Engineer: The target is a VapC family toxin from a type II toxin-antitoxin system of an Alphaproteobacteria bacterium: MRLLIDSHAFLWWSEASAALGATARTAIANPTSEILVSVAGLWELTIKQSLGRLSLPDDLEVMMANQGFSVLPITFVHLRQLGTLPRRNHRDPFDRMMIAQALAEGIPIATGDPIFAAYGVQIIW

The starting design is a 65-residue minibinder: VRGEASYEEAKREAAERIRRELTPREARVAMGAFFAELEATGLRDDERSLRRLARRIIEEMRRLR

In silico complex, binder last:
Amino acid sequence: MRLLIDSHAFLWWSEASAALGATARTAIANPTSEILVSVAGLWELTIKQSLGRLSLPDDLEVMMANQGFSVLPITFVHLRQLGTLPRRNHRDPFDRMMIAQALAEGIPIATGDPIFAAYGVQIIW
Amino acid sequence: VRGEASYEEAKREAAERIRRELTPREARVAMGAFFAELEATGLRDDERSLRRLARRIIEEMRRLR
Repeated sequence: MRLLIDSHAFLWWSEASAALGATARTAIANPTSEILVSVAGLWELTIKQSLGRLSLPDDLEVMMANQGFSVLPITFVHLRQLGTLPRRNHRDPFDRMMIAQALAEGIPIATGDPIFAAYGVQIIW
Repeated sequence: VRGEASYEEAKREAAERIRRELTPREARVAMGAFFAELEATGLRDDERSLRRLARRIIEEMRRLR
């Protein structure tokens, strides 16, 4: 299956953290899964790193390659979907983009943030 | 209770070794096994045990090549 993972799930998988949900863990470990990391999530991680709030053992590109993860680029289809999202509570722009991408692609996301389900995204955790 | 920072660093080091020594496809399977052993034992809580677990998983993956 194709599975989008958010920036926290990416980090927690990379660190073997118990904070990663058990169902997400199983889905990511499955060799038949296509694991997608949004450019929006990578952008968020890059900002945190530049602010000194995050220390990574390698460049993000290397970490992605070493785990067999694919980058999900932002397309105009995703941007159109983003423009349709309700403005209920001016949420984090990275989350809103990943919500839009999950909806547009028709795929679930591995995230511990229940807000994704409020937009109709299927969560795996 | 053991040093939590030292244990977490050892987990991170073990995960990095798995990724470094295996192909990307092998590493995801191996990481899943690593997670499963950590969950199943719950109480394997020292740095030396973590390193031995990672080594065992890497050796097993290579044997399957």

How does it sit?

Analyst: All structures and binding outcomes here are computational estimates, and none has been measured. Two binder helices meet the target. On the first, Lys11 and Arg19 hydrogen-bond to the backbone of target Ala16 and Ser14, respectively. On the second, Arg28 bonds to the backbone of target Ile28, Asn30, Ser33 and Gly68. Binder Met31 and Phe35 lie against target Trp13 and Ala16, and binder Glu39 forms a salt bridge with target Arg25.

Engineer: What happens if the binder changes arginine 19 to tyrosine and phenylalanine 34 to asparagine?

Analyst: Predicted affinity falls. Binder Arg19 lay against target Ser14 and Gln67, and binder Phe34 covered target Ala16. The variant cannot be placed reliably, so its contacts are unknown, and either replacement could be responsible.

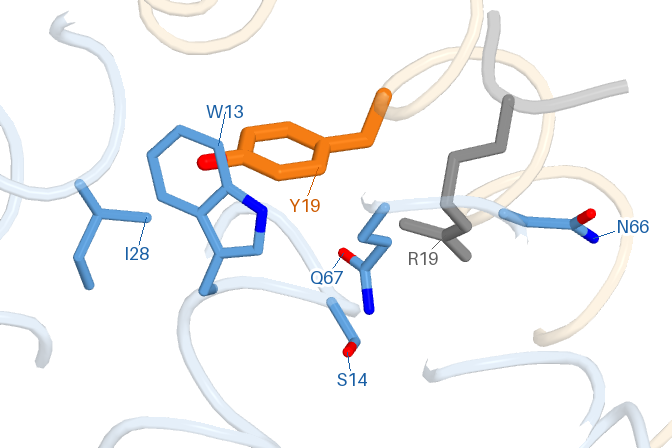
Arginine 19 to tyrosine, overlaid on the earlier pose near target Ser14 and Gln67, with the old side chain gray, the new one orange and target residues blue. In every panel, a dashed line is a polar contact in that particular model; a bond that most other predictions lack is treated as absent in the text.

Engineer: And alanine 15 to isoleucine with alanine 27 to serine?

Analyst: That pair outperforms the start in silico and becomes the working design. Binder Ala15 only grazed target Ser14, whereas Ile15 rests against target Glu15. Binder position 27 stays marginal, and binder Arg19 shifts from target Ser14 to Asn66. Isoleucine's larger surface plausibly helps, though neither replacement is isolated.

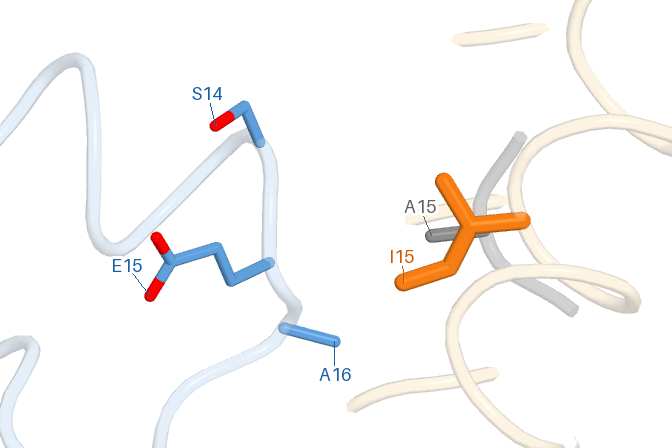
Alanine 15 to isoleucine, beside target Ser14, Glu15 and Ala16.

Engineer: How about lysine 11 to phenylalanine and methionine 31 to asparagine?

Analyst: The calculation strongly disfavors them. Binder Lys11 donated hydrogen bonds to the backbone of target Glu15 and Ala16, which a phenyl ring cannot do. Binder Met31 gave target Trp13 a nonpolar neighbor. Either loss may matter, but there is no dependable pose to inspect.

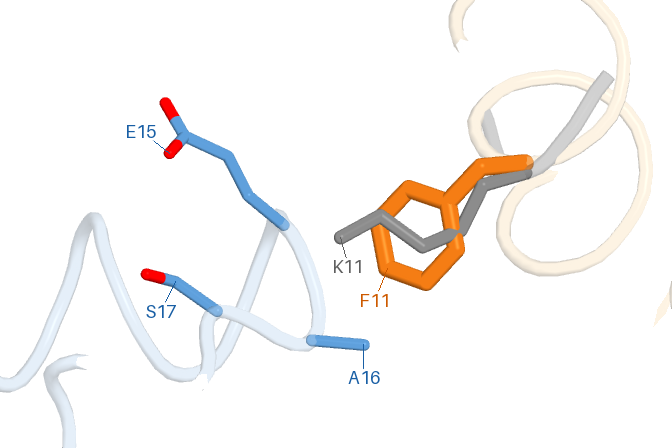
Lysine 11 to phenylalanine, overlaid on the earlier pose near target Glu15 and Ala16.

Engineer: What about lysine 11 to glutamine and phenylalanine 35 to leucine?

Analyst: This round comes out behind in the prediction. Binder Gln11 preserves the backbone bonds. Binder Leu35 still meets target Trp13, Ala16 and Arg25, but misses Ser17 and Leu20, which the ring reached. Poorer filling of that patch is a likely cause, although glutamine may contribute.

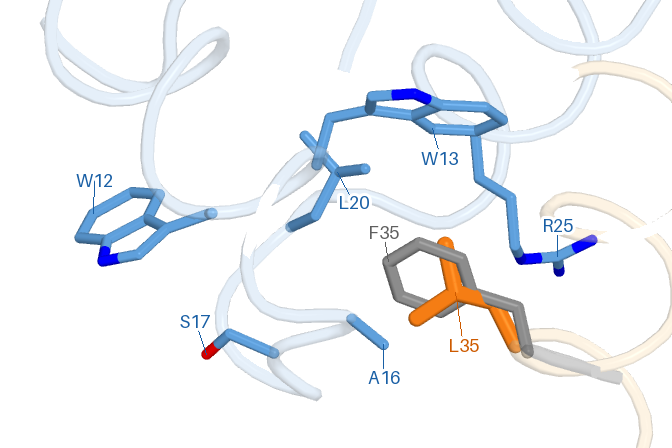
Phenylalanine 35 to leucine, among target Trp13, Ala16, Ser17, Leu20 and Arg25.

Engineer: What follows from arginine 28 to leucine and glutamate 39 to glutamine?

Analyst: Predicted affinity falls sharply, and the binder's placement becomes uncertain. Leucine cannot reproduce the backbone hydrogen bonds of binder Arg28, and neutral glutamine cannot form a salt bridge with target Arg25. Their shares of the loss cannot be separated.

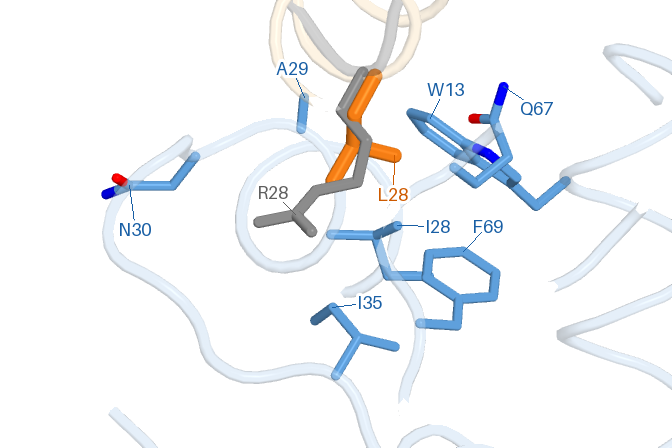
Arginine 28 to leucine, overlaid on the earlier pose near target Ile28, Asn30, Gln67 and Phe69.

Engineer: And leucine 38 to tyrosine alone?

Analyst: It underperforms the working design in silico. Binder Leu38 brushed target Ala16, while tyrosine finds no lasting partner. Binder Arg19 also trades its contact with target Asn66 for a bond to Ser14. These small shifts do not clearly explain the decline.

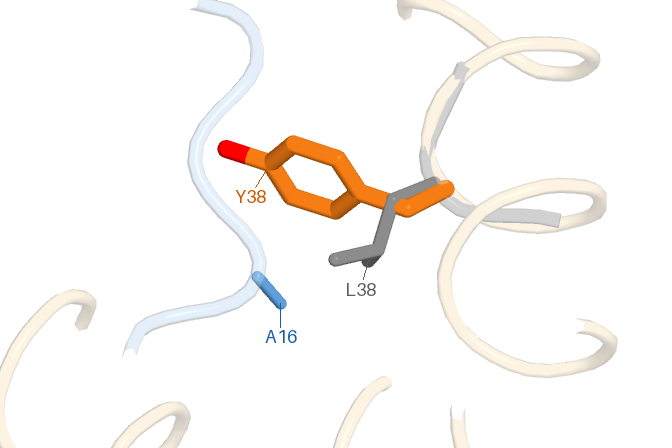
Leucine 38 to tyrosine, shown with target Ala16.

Engineer: How do glutamate 16 to lysine and serine 27 to aspartate fare?

Analyst: They are expected to reduce affinity. Binder Glu16 sat near the like-charged target Asp58, but lysine gains no stable contact there. Binder Asp27 presses closer to target Asn66 than serine did, while binder Arg28 loses its bond to the backbone of target Gln67. That disturbance may outweigh any relief from repulsion.

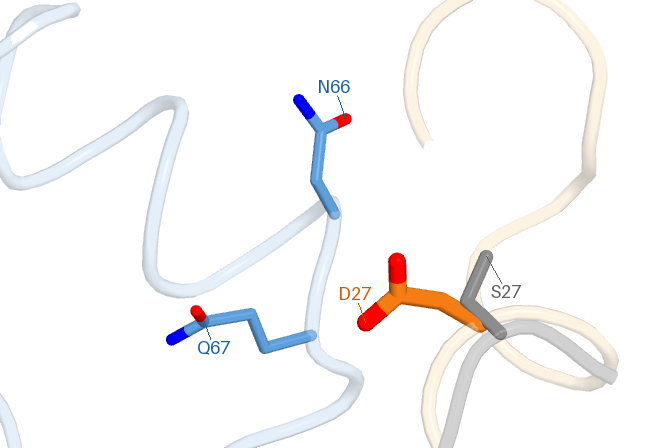
Serine 27 to aspartate, beside target Asn66 and Gln67.

Engineer: What does leucine 43 to asparagine do?

Analyst: Predicted affinity rises, and the replacement joins the working design. Neither side chain at this binder loop position holds a steady target contact, so the interface offers no explanation. Asparagine may simply suit the loop better.

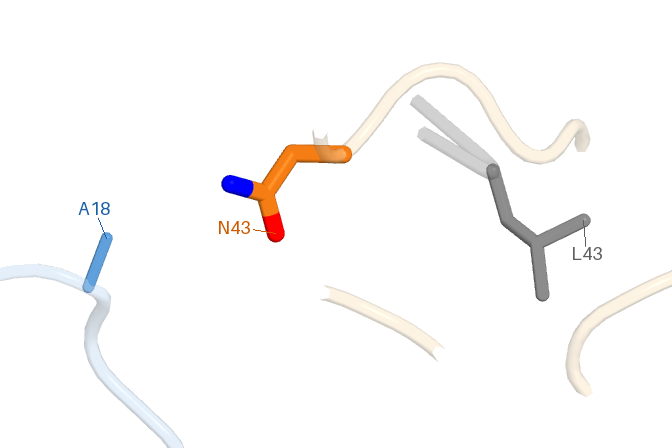
Leucine 43 to asparagine, with the old binder overlaid on the new pose and target Ala18 drawn.

Engineer: And arginine 28 to glutamate with leucine 38 to asparagine?

Analyst: That round comes out far behind in the prediction, with no trustworthy pose. Besides its backbone bonds, binder Arg28 nestled against target Trp13, Ile35 and Phe69, whereas binder Leu38 hardly reached the target. Glutamate is shorter and cannot donate those bonds, making it the likelier culprit.

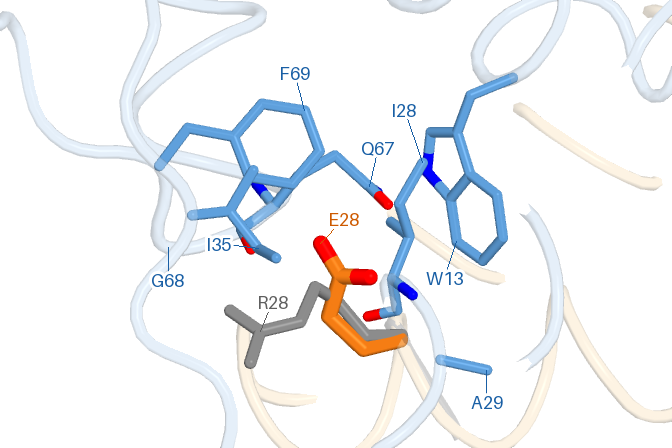
Arginine 28 to glutamate, overlaid on the earlier pose near target Trp13, Ile35 and Phe69.

Engineer: What about lysine 11 to serine and glycine 32 to methionine?

Analyst: They are expected to reduce affinity greatly. Serine is probably too short to bond to target Glu15 and Ala16 as lysine did. Methionine adds bulk where binder Gly32 skimmed target Trp13 and Ala29. Without a reliable placement, whether that bulk fits remains open.

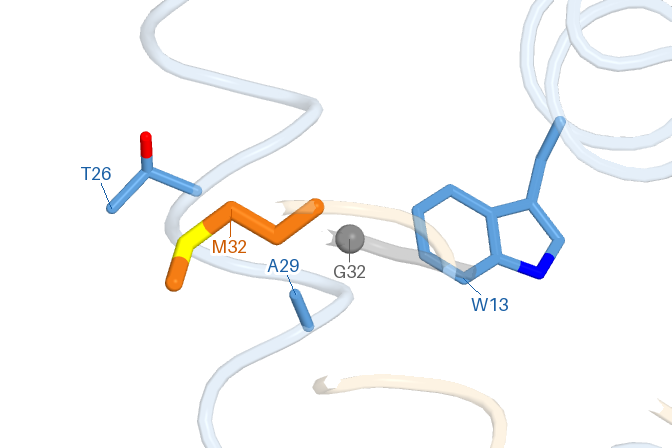
Glycine 32 to methionine, near target Trp13, Thr26 and Ala29.

Engineer: How does arginine 19 to asparagine compare?

Analyst: It is favored by the calculation and carried forward. Binder Asn19 keeps arginine's contact with target Asn66 and adds a hydrogen bond to target Gln67. A compact amide, able to donate and accept hydrogen bonds, seems well matched to these two amide side chains.

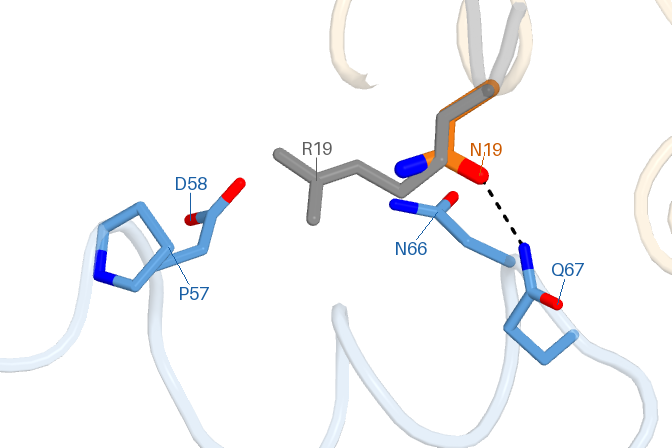
Arginine 19 to asparagine, near target Pro57, Asp58, Asn66 and Gln67.

Engineer: And serine 27 to asparagine with asparagine 43 to alanine?

Analyst: The variant underperforms in silico. Binder Asn27 hydrogen-bonds to target Asn66 and Gln67, which serine only grazed, but binder Pro24 and Arg25 lose their respective contacts with target Asn66 and Pro31. Binder Ala43 also gives up a faint touch on target Ala18. The lost packing or the altered loop may outweigh the new bonds.

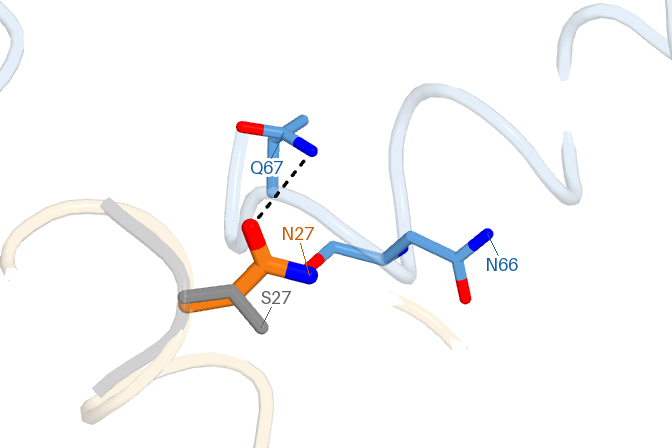
Serine 27 to asparagine, beside target Asn66 and Gln67.

Engineer: What comes of phenylalanine 34 to methionine and glutamate 39 to methionine?

Analyst: Predicted affinity falls. The ring's packing against target Ala16 and the salt bridge to target Arg25 both give way to glancing contacts. Methionine offers neither a flat face nor a charge, so either replacement could account for it.

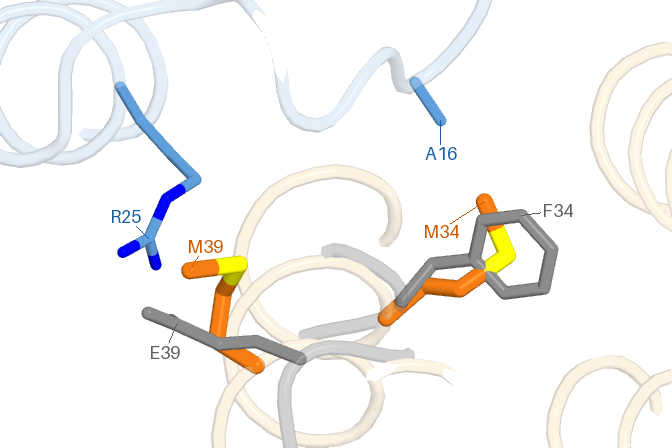
Glutamate 39 to methionine and phenylalanine 34 to methionine, with target Ala16 and Arg25.

Engineer: How about serine 27 to alanine and glycine 32 to leucine?

Analyst: This pair comes out ahead in the prediction, and both enter the working design. Binder position 27 remains peripheral, but Leu32 now lies against target Arg25, Thr26 and Ala29, where glycine offered almost nothing. Added packing is the likely benefit, and both replacements also favor a helix. Bulk at position 32 is evidently tolerated, so size alone probably does not explain the earlier round with methionine there.

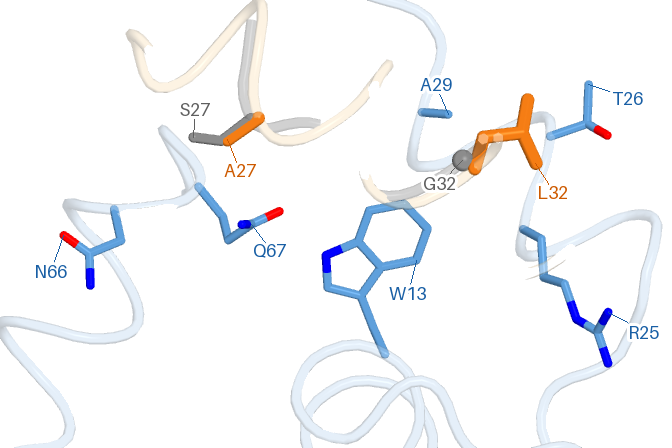
Glycine 32 to leucine and serine 27 to alanine, with target Arg25, Thr26, Ala29, Asn66 and Gln67.

Engineer: And phenylalanine 35 to leucine together with leucine 38 to tyrosine?

Analyst: They are heavily disfavored by the calculation, and no convincing pose emerges. Binder Phe35 spanned target Trp13, Ala16, Ser17, Leu20 and Arg25, with binder Leu38 at the edge. Each replacement appeared in an earlier losing round, so their costs may compound.

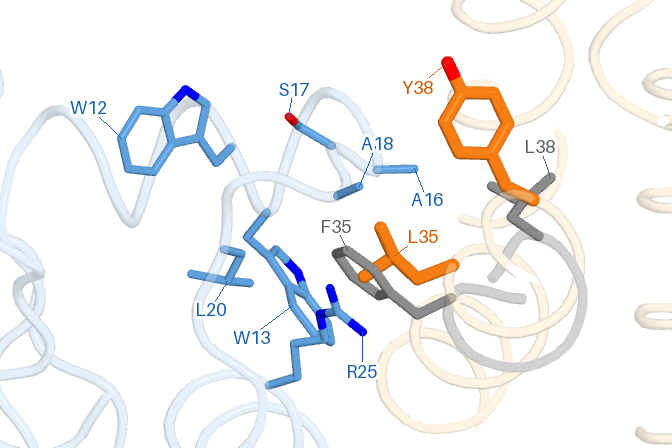
Phenylalanine 35 to leucine and leucine 38 to tyrosine, overlaid on the earlier pose near target Trp13, Ala16 and Leu20.

Engineer: What about glutamate 39 to aspartate and aspartate 45 to methionine?

Analyst: Together they are expected to enhance affinity, and both are kept. Binder Asp39 retains the salt bridge to target Arg25, while binder loop position 45 has no persistent target contact before or after. A shorter acid might lose less freedom on pairing, but the contacts do not reveal the cause.

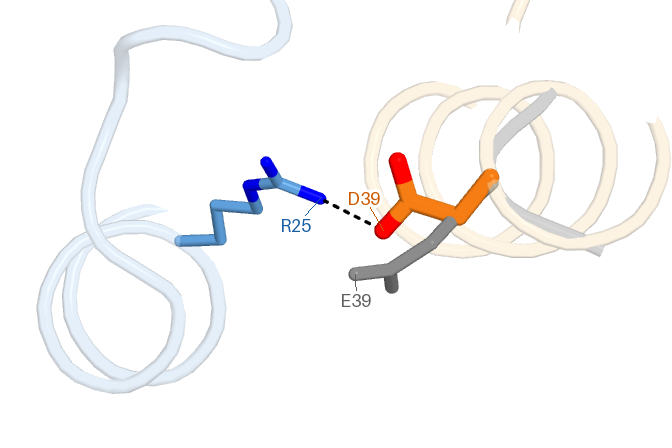
Glutamate 39 to aspartate, beside target Arg25.

Engineer: And alanine 27 to serine with alanine 33 to lysine?

Analyst: Predicted affinity is essentially unchanged, so the working design stays. Either residue at binder position 27 just brushes target Asn66 and Gln67, and neither at position 33 engages the target.

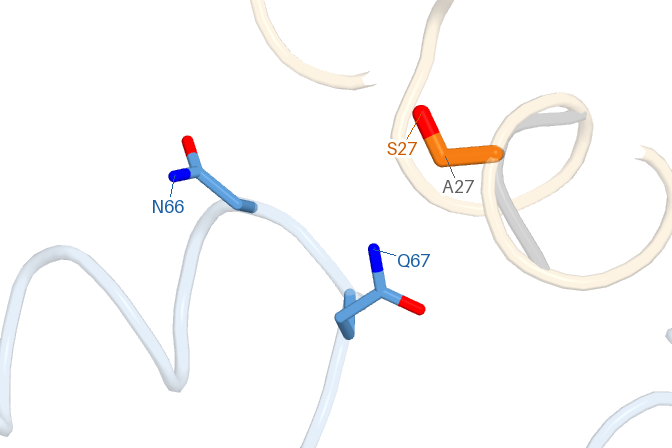
Alanine 27 to serine, beside target Asn66 and Gln67.

Engineer: Which design is best overall?

Analyst: This one, which far outperforms the start in silico: VRGEASYEEAKREAIERINRELTPREARVAMLAFFAELDATGNRMDERSLRRLARRIIEEMRRLR

It carries Ile15, Asn19, Leu32, Asp39, Asn43 and Met45, with position 27 back to alanine, and its interface is predicted with confidence.

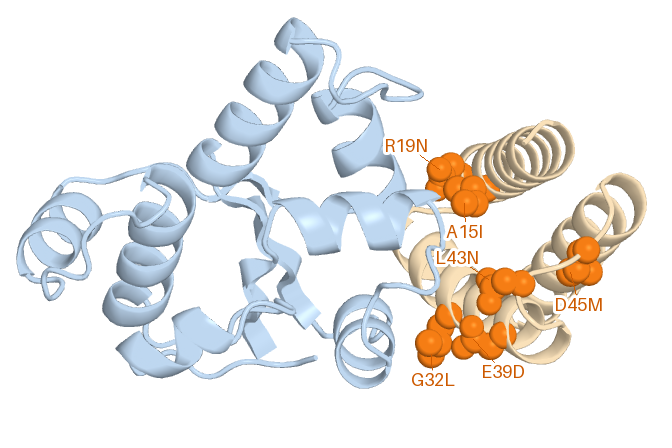
The whole final complex, with the target pale blue, the binder pale orange and side chains that differ from the start as orange spheres.

Engineer: So what does this target want from a binder?

Analyst: On the binder's second helix, the predictions favor Arg28 for bonding to the target backbone, aromatic Phe35 over the patch around target Trp13, and an acid at 39 facing target Arg25. Binder Met31, Leu32 and Phe34 supply nonpolar packing around them. On the first helix, they favor a long hydrogen-bond donor at 11, isoleucine at 15 against target Glu15, and a short amide at 19 for target Gln67. Asparagine is also preferred at binder loop position 43.

Of the gains, only Asn19 and Asn43 are isolated, so the other preferences are inferred from paired replacements. The predictions argue against removing the binder's donors at 11 and 28, shrinking Phe35, neutralizing 39, making 31 or 34 polar, or placing tyrosine at 38. They also favor keeping 27 small, even where a larger side chain offers extra hydrogen bonds.